The site on this DUF1318 domain-containing protein posed a problem of mixed chemistry. One helix displayed aromatic and small nonpolar side chains, while lysines, arginines and glutamates lay among and around them. A binder had to cover the greasy surface without stripping water from charges and leaving them unpaired. All structures and outcomes described here were computed, and experiments might tell a different story.

The target sequence was: MASLFRKSVAAFGIAGAMLALGAGSAAFAQNRDPAYAAARAAGQVGEQTDGYLGVVGNASPDVRAMVKDLNNKRRAVYTEKAAGKSTIEEYAFATACRLILETRPGEKYQAPDGSWKTRDGGAPVRDPRCP

The starting design, a 72-residue minibinder, was: SKTLPELIFEHFARKTGVDLTYKEWKKLPPEKQKLVGIYLSVVKKEEGVDVDINALADLSESELERIWKQAQ

In silico complex, binder last:
Amino acid sequence: MASLFRKSVAAFGIAGAMLALGAGSAAFAQNRDPAYAAARAAGQVGEQTDGYLGVVGNASPDVRAMVKDLNNKRRAVYTEKAAGKSTIEEYAFATACRLILETRPGEKYQAPDGSWKTRDGGAPVRDPRCP
Amino acid sequence: SKTLPELIFEHFARKTGVDLTYKEWKKLPPEKQKLVGIYLSVVKKEEGVDVDINALADLSESELERIWKQAQ
């Protein structure tokens, strides 16, 4: 199923495929919602150490609502992936280690001390437990 | 010679910058093993592979072969 999706960002007439793309894909997808992409690029939203998005500084009600919605989708993915294998928190933490490493220059991420940092060309500051 | 679980693990370790062999991974404390396995399993959708690294030992040979082919 996963390998089919590179070319089947499908015409809406393929109703079945919509279920497979639900909460999981939207939570982390490369094809980010334009509002989400803009908020990340503007430094209004960043990756927290716990695997969820955080609002950085002051943000509009629309940005805050968007972050809440995306975090609900992330929680659903973590719940599904962790089931019977880890806690949701363990799964989210390990995912955060990866997501922070993958932030783009100019985007915000949370360092282990809780402070917001702006990603530069070097390695981000991650929790020592991160691989 | 390496098994399919070893090849798959080490492929994703290399892609994510984790300097561990499969055998080294299996010697880690259980909580660290789990963390690394989750870390390697987080693959961007455009890369086309959705694999649960922590479940490799439980997969059938045909399933392992499919994952390995897709990872190439």

The binder met the target mainly through its third helix and the loop after it. L35 rested on target F93, A94 and R129, V36 on target P131, I38 on target Y91 and A94, and V42 on target T95 and R98. Y39 lay against target C97, R98 and P131. Around them, binder K34, D50 and D52 formed salt bridges with target E90, K81 and K85, respectively. This design was the first template, meaning the best design so far, on which each round was built and against which it was judged.

Round 1 combined K32R and V43I and gave a better predicted binder. In helix 3, K32 had only grazed target R129, whereas the arginine hydrogen-bonded to that residue's backbone. In the loop, V43 had brushed target R98, and the isoleucine found no lasting partner as the pose shifted. The new hydrogen bond, well suited to arginine's long reach and multiple donors, was the likelier source of the gain, though neither edit was tested alone. Both entered the template.

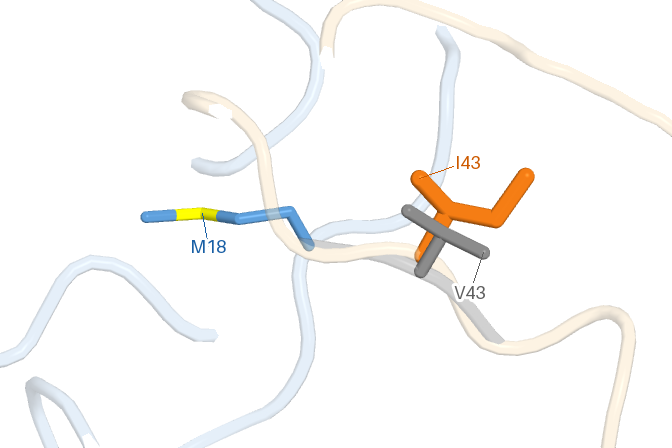
V43I is shown near target M18, with the old binder laid onto the new pose, the old side chain gray, the new one orange and the target blue. These views use one predicted model apiece and draw its polar contacts as dashes; the text goes by what most predictions agree on, which may be fewer bonds.

In round 2, Y39L and V42K were predicted to destabilize the complex severely. Besides their packing, Y39 and V42 had each made a backbone hydrogen bond with target R98, and Y39 had also bonded to target R126. The variant could not be placed reliably, so its contacts were unknown. Leucine lacks tyrosine's broad, flat ring, and lysine would bring a positive charge beside target R98, so either could have done the damage.

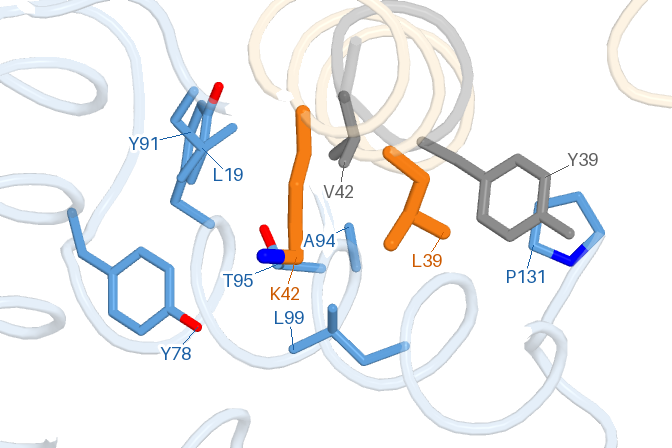
Y39L and V42K are laid onto the earlier pose, among target residues including Y91, A94, T95 and P131.

R32Q and K44R, in round 3, came out level by the score and were not kept. Glutamine gave up the bond to the backbone of target R129, while arginine at loop position 44 preserved lysine's salt bridge with target E102. In the shifted pose, binder T16 left target R98 and binder D52 settled against target K85. These changes may have offset one another, or the bond from position 32 may have been worth little.

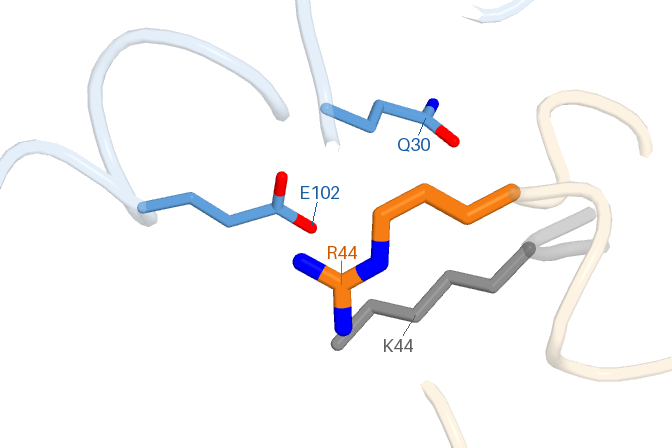
K44R is shown with target Q30 and E102, the old binder laid onto the new pose.

Round 4 tried V36L and Y39F, which left predicted binding about the same. Leucine covered target P131 as valine had. Phenylalanine retained the contacts with target C97, R98 and P131, including the backbone hydrogen bond, and lost only the bond to target R126. The binder also moved, so that V42 released target T95 and R98 while S41 and I43 picked up target R98 and F28, respectively. This suggested that the ring at 39 mattered more than its hydroxyl. The template stayed as it was.

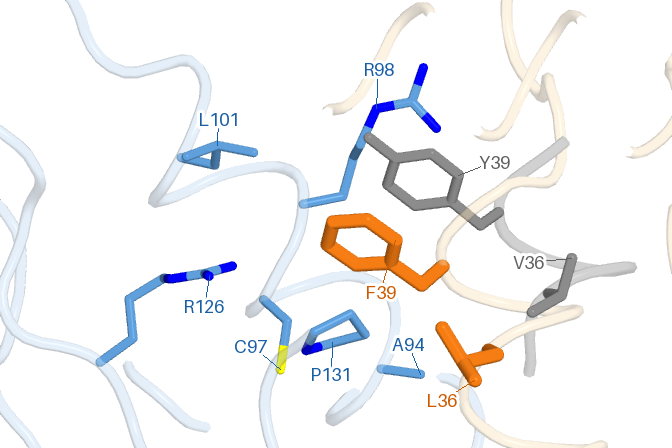
Y39F and V36L are shown with target A94, C97, R98, L101, R126 and P131.

With D50E and D52A, round 5 produced a much poorer predicted binder. The longer acid at loop position 50 still paired with target K81, but alanine at 52 replaced the salt bridge to target K85 with a glancing contact, and the pose shifted. Leaving that lysine with so little to lean on was a plausible cost, although the extra length of E50 could also have displaced the loop.

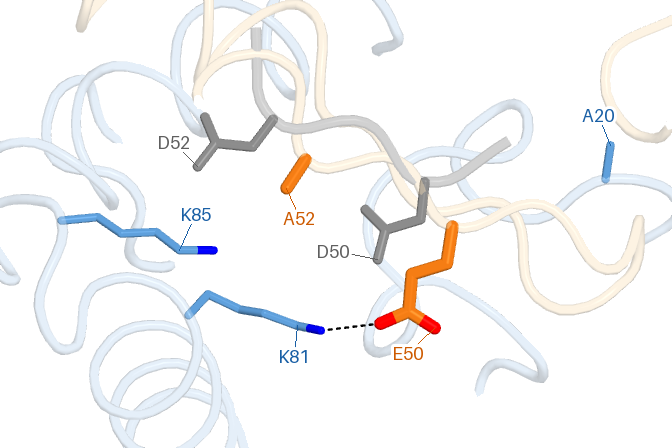
D50E and D52A are shown with target A20, K81 and K85.

Round 6 brought Y39M, L40Q and K44F together and was far inferior by the score. No dependable pose emerged. In the template, L40 had only skimmed target R98, so the more obvious losses were the Y39 ring and the salt bridge from K44 to target E102. Flexible methionine may have been a poor substitute for a rigid ring, and phenylalanine offered no charge to pair with a glutamate.

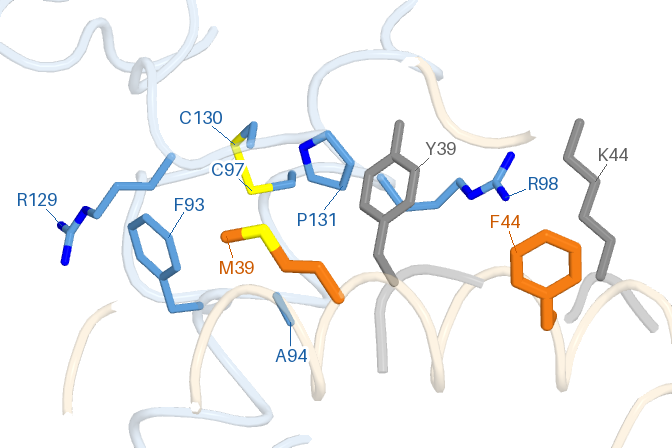
Y39M and K44F are shown with target residues including F93, C97, R98 and P131.

In round 7, G17I, I38F and K45Q were predicted to destabilize the complex greatly. G17 had made no persistent contact, K45 had lightly met target A23 and S25, and I38 had fitted against target Y91 and A94. With the variant's placement uncertain, any explanation was tentative. Phenylalanine may have been too bulky at 38, or the loop at 17 may have needed the backbone freedom of glycine.

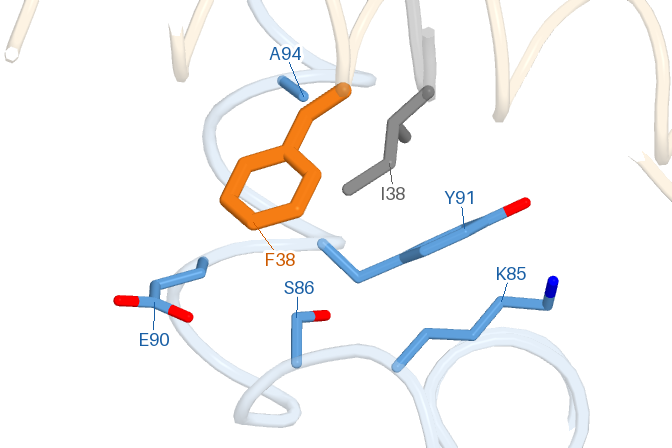
I38F is shown with target K85, S86, E90, Y91 and A94.

K15Y and L40W made a far poorer predicted binder in round 8. Position 15, in helix 1, engaged the target neither before nor after, and tryptophan lost leucine's faint contact with target R98. As the binder shifted, T16 left target R98, V36 left target P131, and R32 traded its hydrogen bond with target R129 for simple packing. Binder I38 and Y39 gained contacts with target S86 and A94, respectively. The large rings seemed to act indirectly, perhaps by changing how the binder's helices sat together.

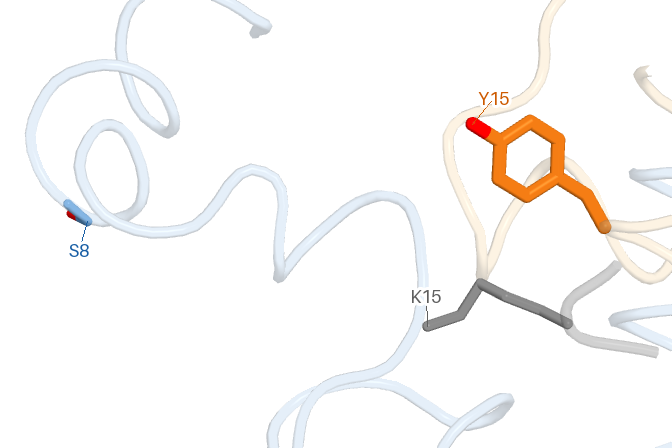
K15Y is shown with target S8.

Round 9, with I38W and V42Q, was greatly inferior by the score. The binder adopted a different pose, in which tryptophan lay against target T87, E90 and Y91 and no longer reached A94. Glutamine kept only a trace of valine's contact with target R98, losing the backbone hydrogen bond and the packing against target T95. Compact aliphatic side chains probably suited this face of the target helix better than a large ring or a polar amide.

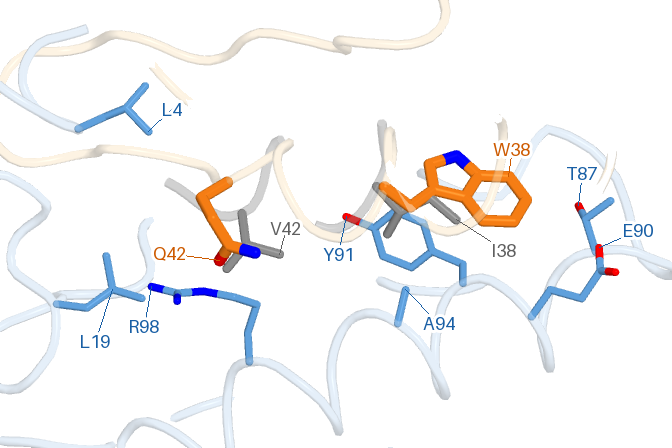
I38W and V42Q are shown with target residues including T87, E90, Y91, A94 and R98.

Round 10 paired G17I with Y39E and yielded a much poorer predicted binder, for which no trustworthy pose was found. Glutamate might have seemed a match for target R98 and R126, but it could hardly replace the nonpolar surface that tyrosine laid over target C97 and P131. G17I, at a position with no lasting target contact, had also been present in round 7 and could have shared the blame.

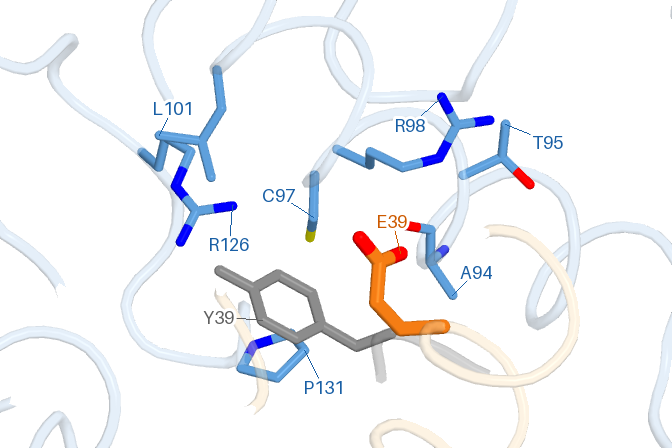
Y39E is shown with target residues including C97, R98, R126 and P131.

K15E and L35V, in round 11, were predicted to destabilize the complex. Position 15 again stayed clear of the target. In the template, L35 had spanned target F93, A94 and P131, whereas valine, in a different pose, held F93 and A94 but missed P131. The shorter side chain may have lacked the reach, although an effect of the charge reversal at 15 could not be excluded.

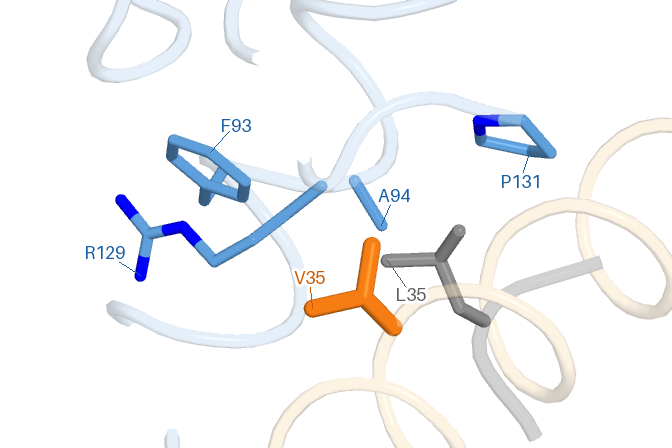
L35V is shown with target F93, A94, R129 and P131.

Round 12 joined I38W to Y39M and proved far inferior by the score. These neighbors in helix 3 had together covered target Y91, A94, C97, R98 and P131, and without them the binder had no well-defined position. Each edit had already appeared in a much poorer variant, consistent with a need for a compact side chain followed by a ring, but their separate costs remained unknown.

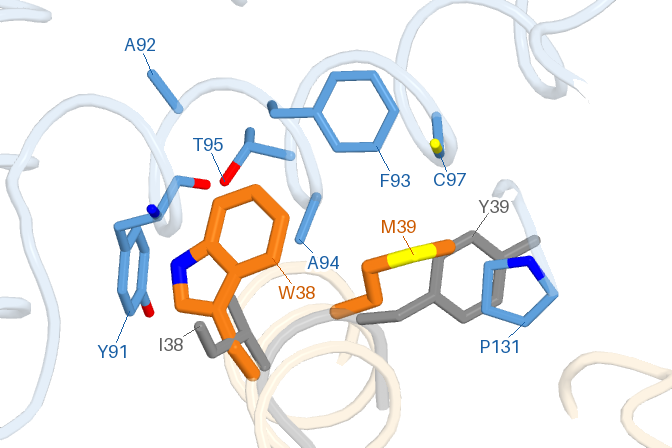
Y39M and I38W are laid onto the earlier pose, beside target residues including Y91, A94, C97 and P131.

In round 13, Y39P and L40A gave a far poorer predicted binder. Again the complex could not be modelled with confidence. Alanine replaced a leucine that had scarcely met target R98. Proline, however, removed the aromatic ring and the backbone NH that normally helps hold a helix together, so it probably harmed both the interface and the shape of helix 3.

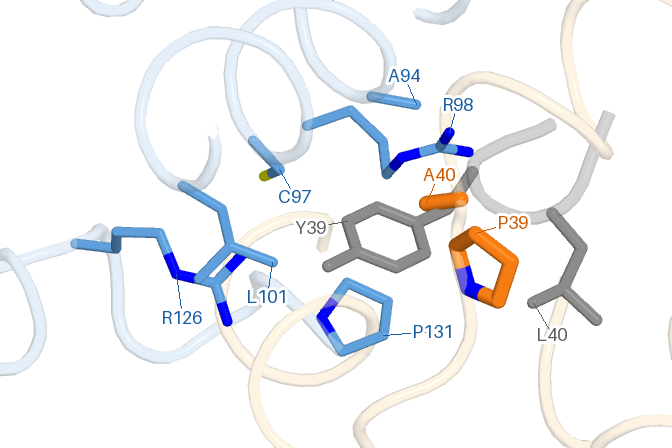
Y39P and L40A are laid onto the earlier pose, with target residues including C97, R98, R126 and P131.

Round 14 introduced K45D, D52H and K69E, which together were predicted to stabilize the complex. The binder took a different pose, with histidine lying against target K85 in place of the aspartate's salt bridge. D45 lost lysine's slight contacts with target A23 and S25, and position 69, in helix 5, remained unengaged. These contacts did not readily explain the gain. The edits made the binder more negative overall, which may have suited a site rich in lysine and arginine. All three were carried into the template.

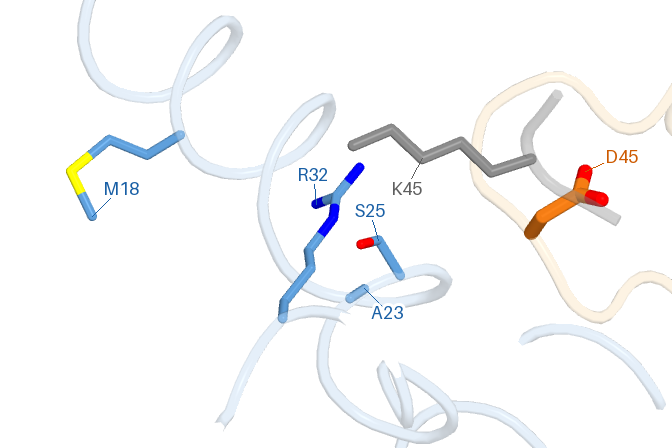
K45D is shown with the target's M18, A23, S25 and R32.

R32A, L35F and S41D were far inferior by the score in round 15. Alanine lost the hydrogen bond to the backbone of target R129. Leucine had by now been resting on target F93 and R129, and phenylalanine added A94 and C97, while aspartate, like serine, only brushed target K85 and Y91. In the shifted pose, V36 left target P131, I38 left target A94, and Y39 lost its backbone hydrogen bond with target R98. The larger ring at 35 may have gained its contacts by prying its neighbors away.

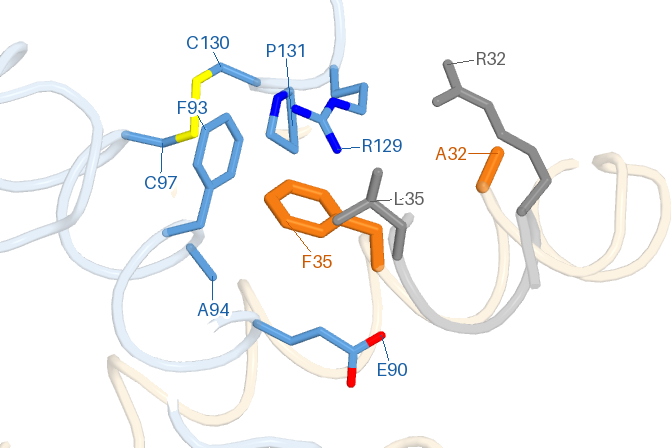
L35F and R32A are shown with target residues including F93, A94, C97 and R129.

Round 16 made the edits K34H and I43V, and the result was a better predicted binder. Histidine in helix 3 exchanged the salt bridge with target E90 for a hydrogen bond. Valine, the starting residue at 43, kept the backbone hydrogen bond with target Y91 that isoleucine made in the template, but dropped its contact with target K81. Binder I38 moved from target E90 toward K85, and binder E46 left target S25. The more compact side chains may have let the binder seat more comfortably, though their contributions were not separated. Both were kept.

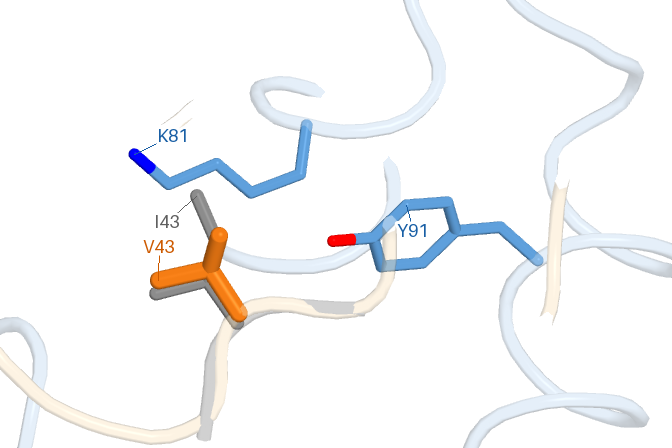
I43V is shown with target K81 and Y91.

The design from round 16 was the best overall and a far better predicted binder than the start, from which it differed by K32R, K34H, K45D, D52H and K69E. Its sequence was: SKTLPELIFEHFARKTGVDLTYKEWKKLPPERQHLVGIYLSVVKDEEGVDVHINALADLSESELERIWEQAQ

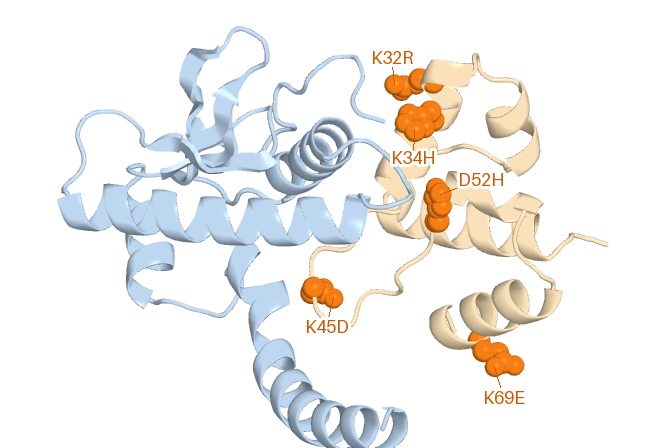
The whole final complex is shown with the target pale blue, the binder pale orange and the side chains that differ from the start as orange spheres.

The predictions favored a closely fitted nonpolar core on helix 3 and the following loop. In the confidently modelled final interface, binder L35 met target F93 and R129, V36 covered target P131, and I38 and V42 shared target Y91 and A94. Position 39 appeared to need an aromatic ring against target C97, R98 and P131, with phenylalanine the only tolerated replacement among those tried. Leucine at 35 and compact aliphatic residues at 38 and 42 fared best.

At the rim, the predictions favored polar partners: binder R32 for the backbone of target R129, H34 for target E90, a positive residue at 44 for target E102, D50 for target K81 and K85, and H52 against target K85. Salt bridges at 34 and 52 were dispensable, and a more negative binder may have helped. Since edits always came in groups, the warnings were inferences too. The predictions argued against losing the ring at 39, enlarging 35, 38 or 40 to aromatics, shortening 35, making 42 polar or charged, and trimming 52 to alanine.